The target is the enamine deaminase RidA.

Target sequence: MTVQHFTPDGMLQPTPYHHVAVGTGAKHVHVSGQIARRADGTPVAPGDLSGQVAQALRNTSVGLTGAGASFADVLRLTFYVTRWSPEKIGDFMAGVESVADEIGLRLPMPPASLIGVDHLFEPDVLVEVEATALLDG

Starting antibody Fv, numbered sequentially along each chain: VH: QVQLVQSGAEVKKPGSSVKVSCKASGYTFTKYVTHWVRQAPGQGLEWMGEIDLEEDTIDYNQRFKGRVTITADESTSTAYMELSSLRSEDTAVYYCARSKKYYAGPLDIWGQGTLVTVSS VL: DIVMTQTPLSLSVTPGQPASISCRSSQSVLLAWGIYSLHWYLQKPGQSPQLLIYERSRRASGVPDRFSGSGSGTDFTLKISRVEAEDVGVYYCMQGLNNQYTFGQGTKLEIK

A model of the two together, with the target as the first chain:
Amino acid sequence: MTVQHFTPDGMLQPTPYHHVAVGTGAKHVHVSGQIARRADGTPVAPGDLSGQVAQALRNTSVGLTGAGASFADVLRLTFYVTRWSPEKIGDFMAGVESVADEIGLRLPMPPASLIGVDHLFEPDVLVEVEATALLDG
Amino acid sequence: QVQLVQSGAEVKKPGSSVKVSCKASGYTFTKYVTHWVRQAPGQGLEWMGEIDLEEDTIDYNQRFKGRVTITADESTSTAYMELSSLRSEDTAVYYCARSKKYYAGPLDIWGQGTLVTVSS
Amino acid sequence: DIVMTQTPLSLSVTPGQPASISCRSSQSVLLAWGIYSLHWYLQKPGQSPQLLIYERSRRASGVPDRFSGSGSGTDFTLKISRVEAEDVGVYYCMQGLNNQYTFGQGTKLEIK
Repeated sequence: MTVQHFTPDGMLQPTPYHHVAVGTGAKHVHVSGQIARRADGTPVAPGDLSGQVAQALRNTSVGLTGAGASFADVLRLTFYVTRWSPEKIGDFMAGVESVADEIGLRLPMPPASLIGVDHLFEPDVLVEVEATALLDG
Repeated sequence: QVQLVQSGAEVKKPGSSVKVSCKASGYTFTKYVTHWVRQAPGQGLEWMGEIDLEEDTIDYNQRFKGRVTITADESTSTAYMELSSLRSEDTAVYYCARSKKYYAGPLDIWGQGTLVTVSS
Repeated sequence: DIVMTQTPLSLSVTPGQPASISCRSSQSVLLAWGIYSLHWYLQKPGQSPQLLIYERSRRASGVPDRFSGSGSGTDFTLKISRVEAEDVGVYYCMQGLNNQYTFGQGTKLEIK
């Protein structure tokens, strides 16, 4: 395949994501940061981190599919979560797990970062997801 | 109902091999990692290894590498553990158990155990 | 391999009294994103082990709230607020970093 995901010996494991993605191909796919909004701008899951993670990933899936890609082609995911603390990990991962089969996201995920921030774009937004993928061309 | 059902007790001679089966039911077998853990009489729990069919990976406890072989058959939802060159010290109850695929999760469901007795 | 050391190895408790079991790891069992790979099991006499506490402090389904887990760094504790006769058995801690699972030696809990 164009992209392979794996975790070399010597890196911290297991983790909810693979540490490394290696790809070859000519077509770069970038999906802008996605938040829990429907296409018409309607908020989804206010106050609910799990629901917002799920919706942000669904929106990411729409962007990938529009470019002819899937999560199997993803090189990197970045999650920005407002006021991150370790206690939120359960709600965060529940969101990922709830949507993973629906959108074709295998676990462990492609290489991922989770970055705590003070605020995001809108006051109600708890999470934002960015994705980069690679296709043959 | 989620469960793991193991093959029956075995009596083996030193130098022989044993193969224990572990049949999963009530869940999608390939979405979980299957582990093998043994317990010698009066002793604690000892992890032997794991298999993840979807990722096509097998990990062994180095103490057993070379003597233990873990396999699985997706079509029957059954994992197997084979221990070769048996010694009397291998007399133990052998358990299978499952975990989720990521972040070093717990062994949430255990089989009933299979007693393997190695004696002359 | 990460070595898990339990203390005490044996414990006799009067029914209704609290119990506390310590587990120390030879190195950190903290994974990415705040996940602890530290789990507790009870093996009742004649039974398979059963999950009690996972990820340091989360109770498994059906486990009474008299069981709790805590800790940080390399030092972890399982507490039973009021020991009951059904709590008899051997308690094990476990970690799973580096795709290598290791158990503590076990702590046998008995009723006085």

All structures and effects on binding are a prediction model's plausible estimates, and none has been measured.

## Trial 1: VL L30Y

VL L30Y puts an aromatic ring in place of a CDR-L1 leucine that only grazes target L12. The variant ranks level with the starting design, which is retained. Tyrosine makes the same marginal contact, so its extra bulk probably goes unused.

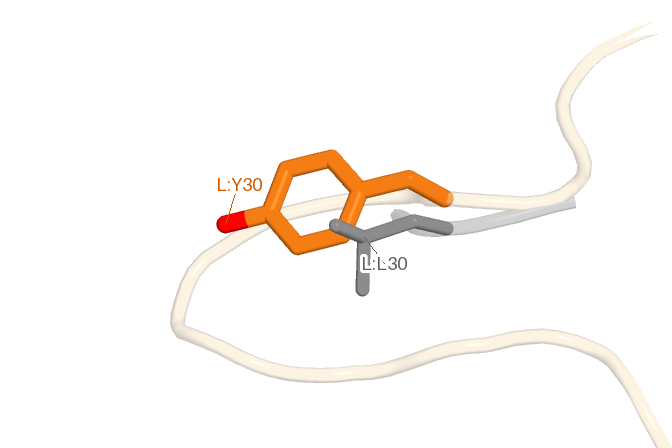
VL L30Y is shown with the old side chain in gray and the new in orange; target residues, blue in other close-ups, are too distant to be drawn. Throughout, dashed lines are the polar contacts of just the one model drawn; only those that persist from model to model count as bonds in the text.

## Trial 2: VH Y102S and VL G34L

VH Y102S removes a CDR-H3 ring that lies against target P16, M93, E97 and L107 and hydrogen-bonds to E97. VL G34L replaces a glycine that skims target P86. The pair ranks far lower, and no reliable binding arrangement emerges. Lost ring contacts or poor accommodation of leucine at a glycine position could each be responsible.

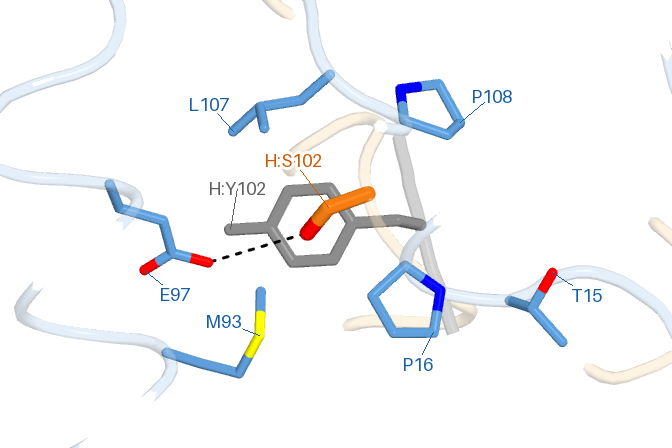
VH Y102S is shown with target P16, M93, E97 and L107.

## Trial 3: VH K101H and VL A32P

VH K101H replaces a lysine in faint contact with target L107, and VL A32P an alanine resting on target Y17. Together they are predicted to stabilize the complex, and both are carried forward. Histidine packs against target L107 and hydrogen-bonds to its backbone, while proline sits on target L12 and T15. VH E54 also gains a salt bridge to target R106. Closer packing and a stiffer CDR-L1 may both contribute.

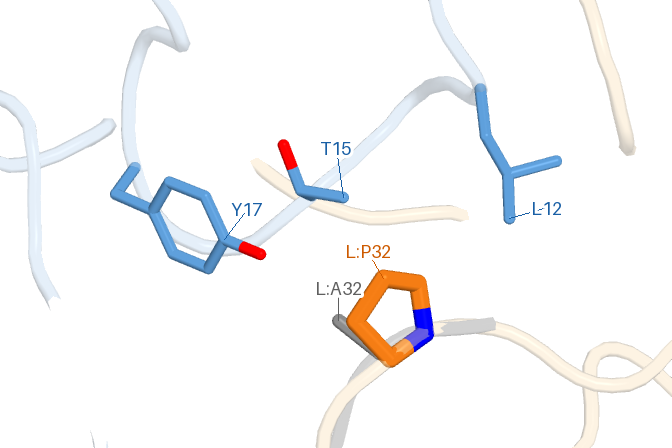
VL A32P is shown with target L12, T15 and Y17.

## Trial 4: VH E54K and VL I35Y

VH E54K reverses the charge of a CDR-H2 residue that holds target R106 through a salt bridge, packing and a backbone hydrogen bond. VL I35Y enlarges a side chain lying on target P16 and I89. The variant ranks lower than the best design so far. Lysine scarcely reaches target R106, and tyrosine only brushes target I89, suggesting charge repulsion, a poorer hydrophobic fit, or both.

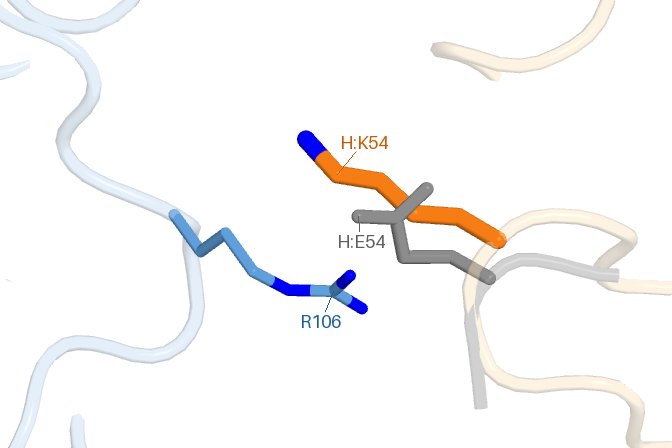
VH E54K is shown beside target R106.

## Trial 5: VH H101D and VH A104G

VH H101D replaces the histidine bonded to the backbone of target L107, while VH A104G removes a methyl group resting on target P14. These changes are predicted to destabilize the complex greatly. The binder cannot be placed with confidence, so explanations are tentative: aspartate may suit the nonpolar surface poorly, and glycine may loosen CDR-H3.

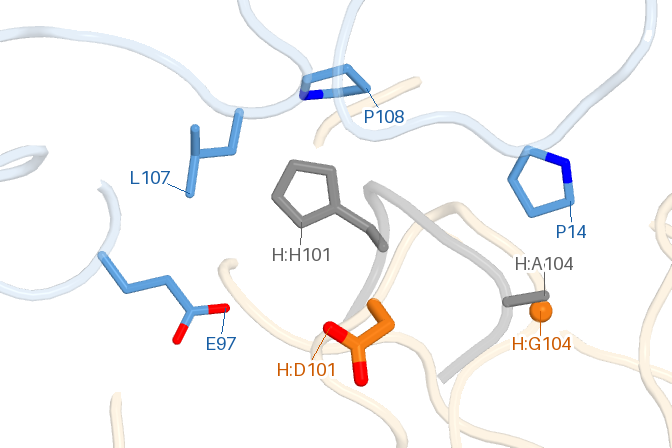
VH H101D and A104G are overlaid on the earlier pose, with target P14, E97, L107 and P108.

## Trial 6: VH Y102N and VL L31I

VH Y102N replaces the ring contacting target P16, M93, E97, L107 and P108. VL L31I reshapes a leucine lying along target L12, Q13 and P14. The ranking is essentially unchanged, and neither is kept. Asparagine packs only against target P108 and isoleucine against P14, and the binder shifts, losing salt bridges to target E97 and D101. New packing by VH E55 and VH Y103 may compensate, so tyrosine at VH 102 does not appear indispensable.

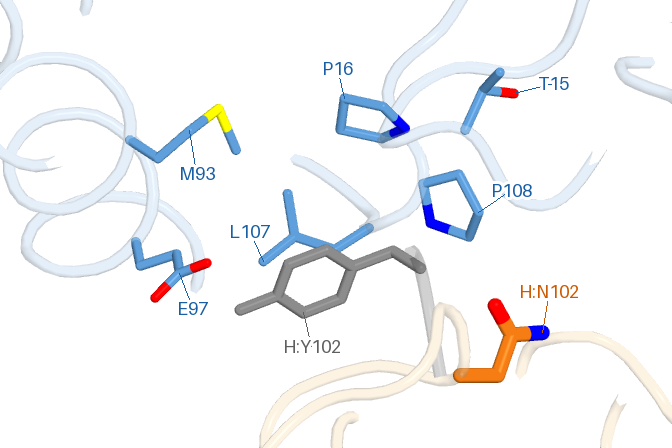
VH Y102N is shown with target P16, M93, E97, L107 and P108.

## Trial 7: VH Y103N and VL W33I

VH Y103N replaces a tyrosine loosely touching target P14, T15, P16 and E97. VL W33I shrinks a tryptophan nestled among target P16, Y17, I89, F92, M109, A112, S113 and L114. This combination ranks lower. Isoleucine retains only target P16 and I89, and the binder moves, bringing VL E55 near the like-charged target E97. An underfilled hydrophobic pocket is a likely cause, although the two changes are not separated.

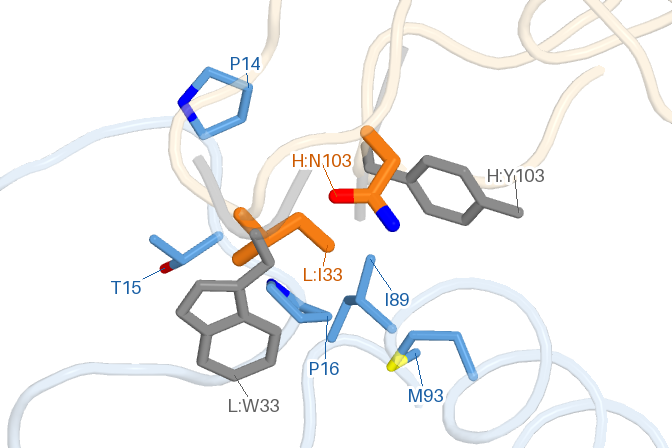
VL W33I and VH Y103N are shown with target P14, T15, P16, I89 and M93, the old binder overlaid on the new pose.

## Trial 8: VL L97I

VL L97I moves the branch point of a CDR-L3 side chain that grazes target Q13 and P14. It ranks higher and becomes part of the best design so far. Isoleucine packs against target L12, suggesting that its shape fits this loop better at the same size.

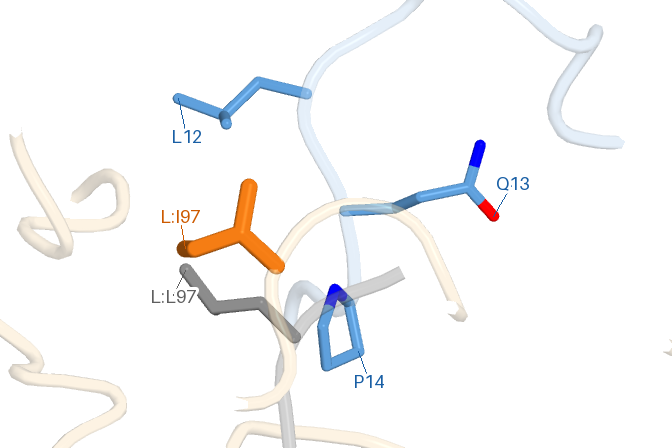
VL L97I is shown with target L12, Q13 and P14.

## Trial 9: VH Y103P and VL I97L

VH Y103P replaces a ring now resting on target P16, and VL I97L reverts the isoleucine that contacts target L12. The prediction is a less stable complex. Both new residues make only glancing contacts, and VH H101 loses its hydrogen bond to target L107. The reversion probably forfeits the gain from trial 8, and proline may also distort CDR-H3.

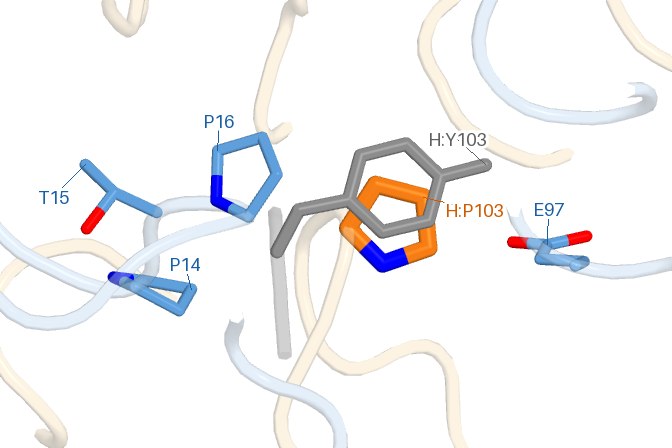
VH Y103P is shown with target P14, T15, P16 and E97.

## Trial 10: VH P106L and VL Y36I

VH P106L in CDR-H3 and VL Y36I in CDR-L1 alter residues with no consistent contact with the target. The variant ranks higher, and both changes are kept. Neither new side chain engages the target steadily, so contacts do not explain the gain. An effect on loop conformation is possible.

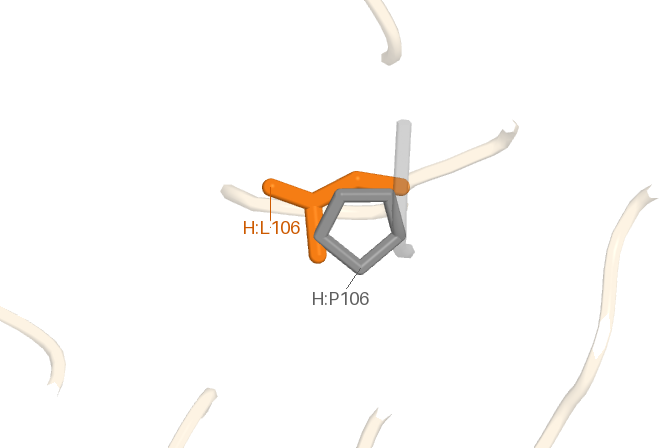
VH P106L is shown with no target residue near enough to draw.

## Trial 11: VL P32Q and VL R58Y

VL P32Q replaces the proline on target L12 and T15, and VL R58Y a CDR-L2 arginine that skims target E87, I89 and G90. Strong destabilization of the complex is predicted. Glutamine hydrogen-bonds to target Y17, and tyrosine lies against target G90 and bonds to its backbone. These bonds may not repay the loss of proline's packing and rigidity, though tyrosine could carry its own cost.

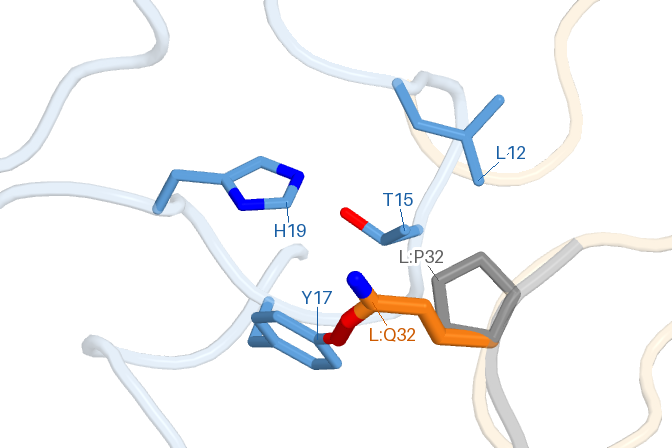
VL P32Q is shown with target L12, T15, Y17 and H19.

## Trial 12: VL P32Q and VL W33Y

VL P32Q again removes the proline from target L12 and T15, while VL W33Y puts a smaller ring in the tryptophan's pocket. The variant ranks far lower. Glutamine contacts target L12 and bonds to Y17. Tyrosine keeps target Y17, S113 and L114 and bonds to the L114 backbone, but gives up the rest of the pocket. Two large drops cast suspicion on VL P32Q, although it is not tested alone and lost pocket packing may also matter.

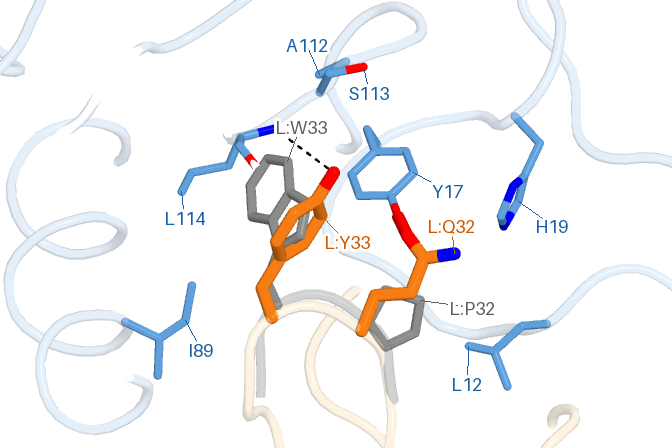
VL W33Y and P32Q are shown with target L12, Y17, I89, A112, S113 and L114.

## Trial 13: VL R58L

VL R58L removes the charge from a side chain lightly touching target E87, I89 and G90. Predicted stability stays about the same, and arginine is retained. Leucine makes no lasting contact, and VH E55 loses its hydrogen bond to target H18. The arginine apparently contributes little.

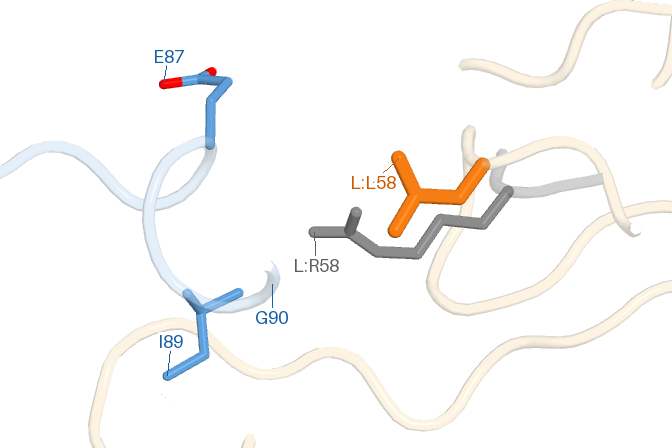
VL R58L is shown with target E87, I89 and G90.

## Trial 14: VL L31M and VL I35F

VL L31M replaces the leucine along target L12, Q13 and P14, and VL I35F the isoleucine on target P16 and I89. The pair is predicted to destabilize the complex. Both positions keep their partners, and phenylalanine adds target M93. However, VH Y103 loses its packing against M93, VH Y102 against target P108, and VH H101 no longer bonds to target L107. The larger ring may crowd CDR-H3, though a cost from methionine cannot be excluded.

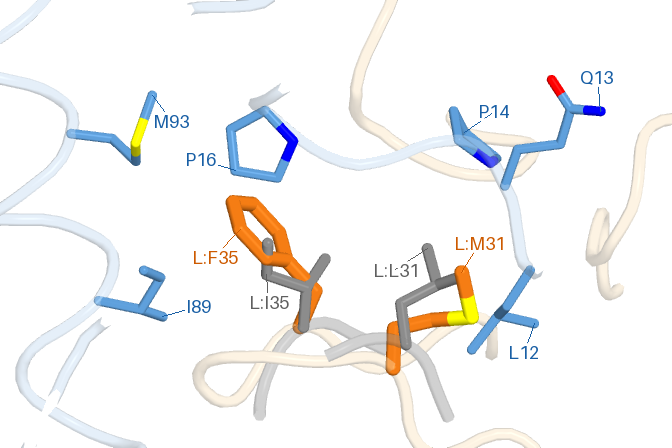
VL L31M and I35F are shown with target L12, Q13, P14, P16, I89 and M93.

## Trial 15: VL N99D

VL N99D adds a negative charge where asparagine brushes target Q13. The ranking hardly moves, and the change is dropped. Aspartate's contact is equally faint, which suggests a tolerant position at the interface edge.

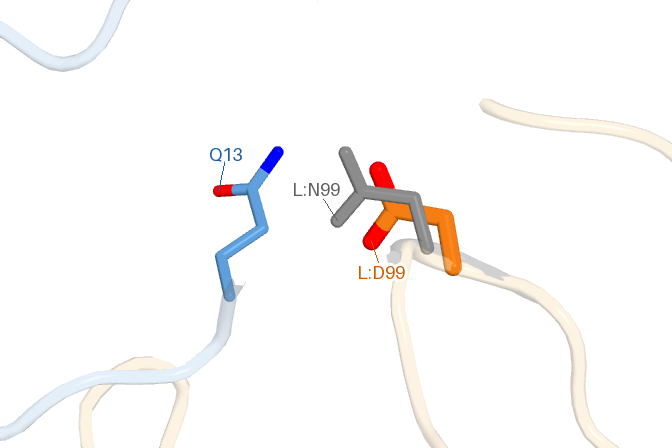
VL N99D is shown beside target Q13.

## Trial 16: VL I36Y and VL N98Q

VL I36Y restores tyrosine at a position without persistent target contact. VL N98Q lengthens a residue that rests on target L12 and hydrogen-bonds to the Q13 backbone. The result ranks lower than the best design so far. Tyrosine remains unengaged, while glutamine keeps those contacts and adds a bond to the backbone of target M11. The salt bridge from VH K100 to target E97 disappears, hinting at an indirect cost from either change.

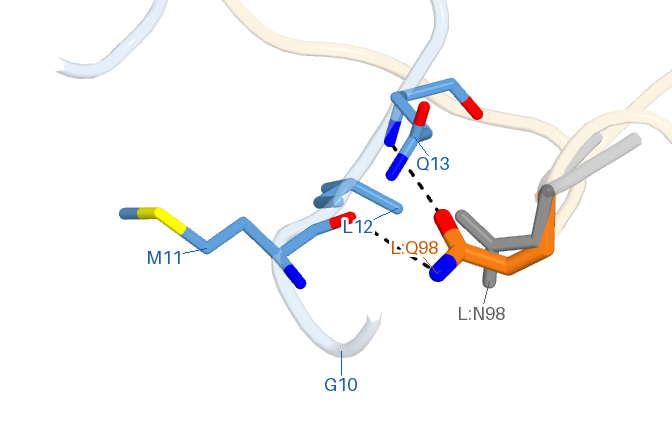
VL N98Q is shown with target G10, M11, L12 and Q13.

## The best design and what RidA favors

The design from trial 10 is the best overall and ranks far higher than the start. It carries VH K101H and P106L with VL A32P, Y36I and L97I.

Final sequence: VH: QVQLVQSGAEVKKPGSSVKVSCKASGYTFTKYVTHWVRQAPGQGLEWMGEIDLEEDTIDYNQRFKGRVTITADESTSTAYMELSSLRSEDTAVYYCARSKHYYAGLLDIWGQGTLVTVSS VL: DIVMTQTPLSLSVTPGQPASISCRSSQSVLLPWGIISLHWYLQKPGQSPQLLIYERSRRASGVPDRFSGSGSGTDFTLKISRVEAEDVGVYYCMQGINNQYTFGQGTKLEIK

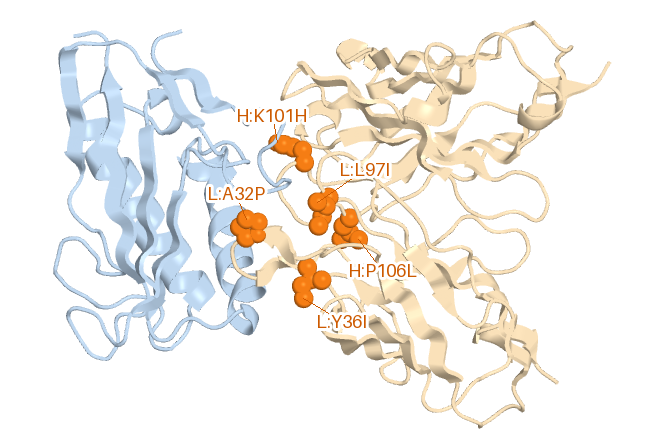
The final complex is shown with the target in pale blue, the binder in pale orange and side chains that differ from the start as orange spheres.

The predictions favor a hydrophobic center built on CDR-L1. Tryptophan at VL 33 fills the pocket lined by target Y17, I89, F92, M109 and L114, flanked by proline at VL 32 and aliphatic side chains at VL 31 and 35. Near target L12 and Q13, isoleucine is preferred to leucine at VL 97, and VL N98 bonds to the target backbone.

On the VH side, the favored design has histidine at 101 against target L107 and tyrosines at 102 and 103 on target M93. Complementary charges surround them: VH E54 and E55 pair with target R106, VH K100 with target E97, and VH K31 with target D101. VH L106 and VL I36 are favored together despite lacking steady contacts, while VL 30, 58 and 99 tolerate the single changes tried.

The predictions argue against shrinking VL W33, enlarging VL I35, or placing glutamine at VL 32, lysine at VH 54 or aspartate at VH 101, although each caution rests on paired changes. They also disfavor giving up close nonpolar packing for extra hydrogen bonds.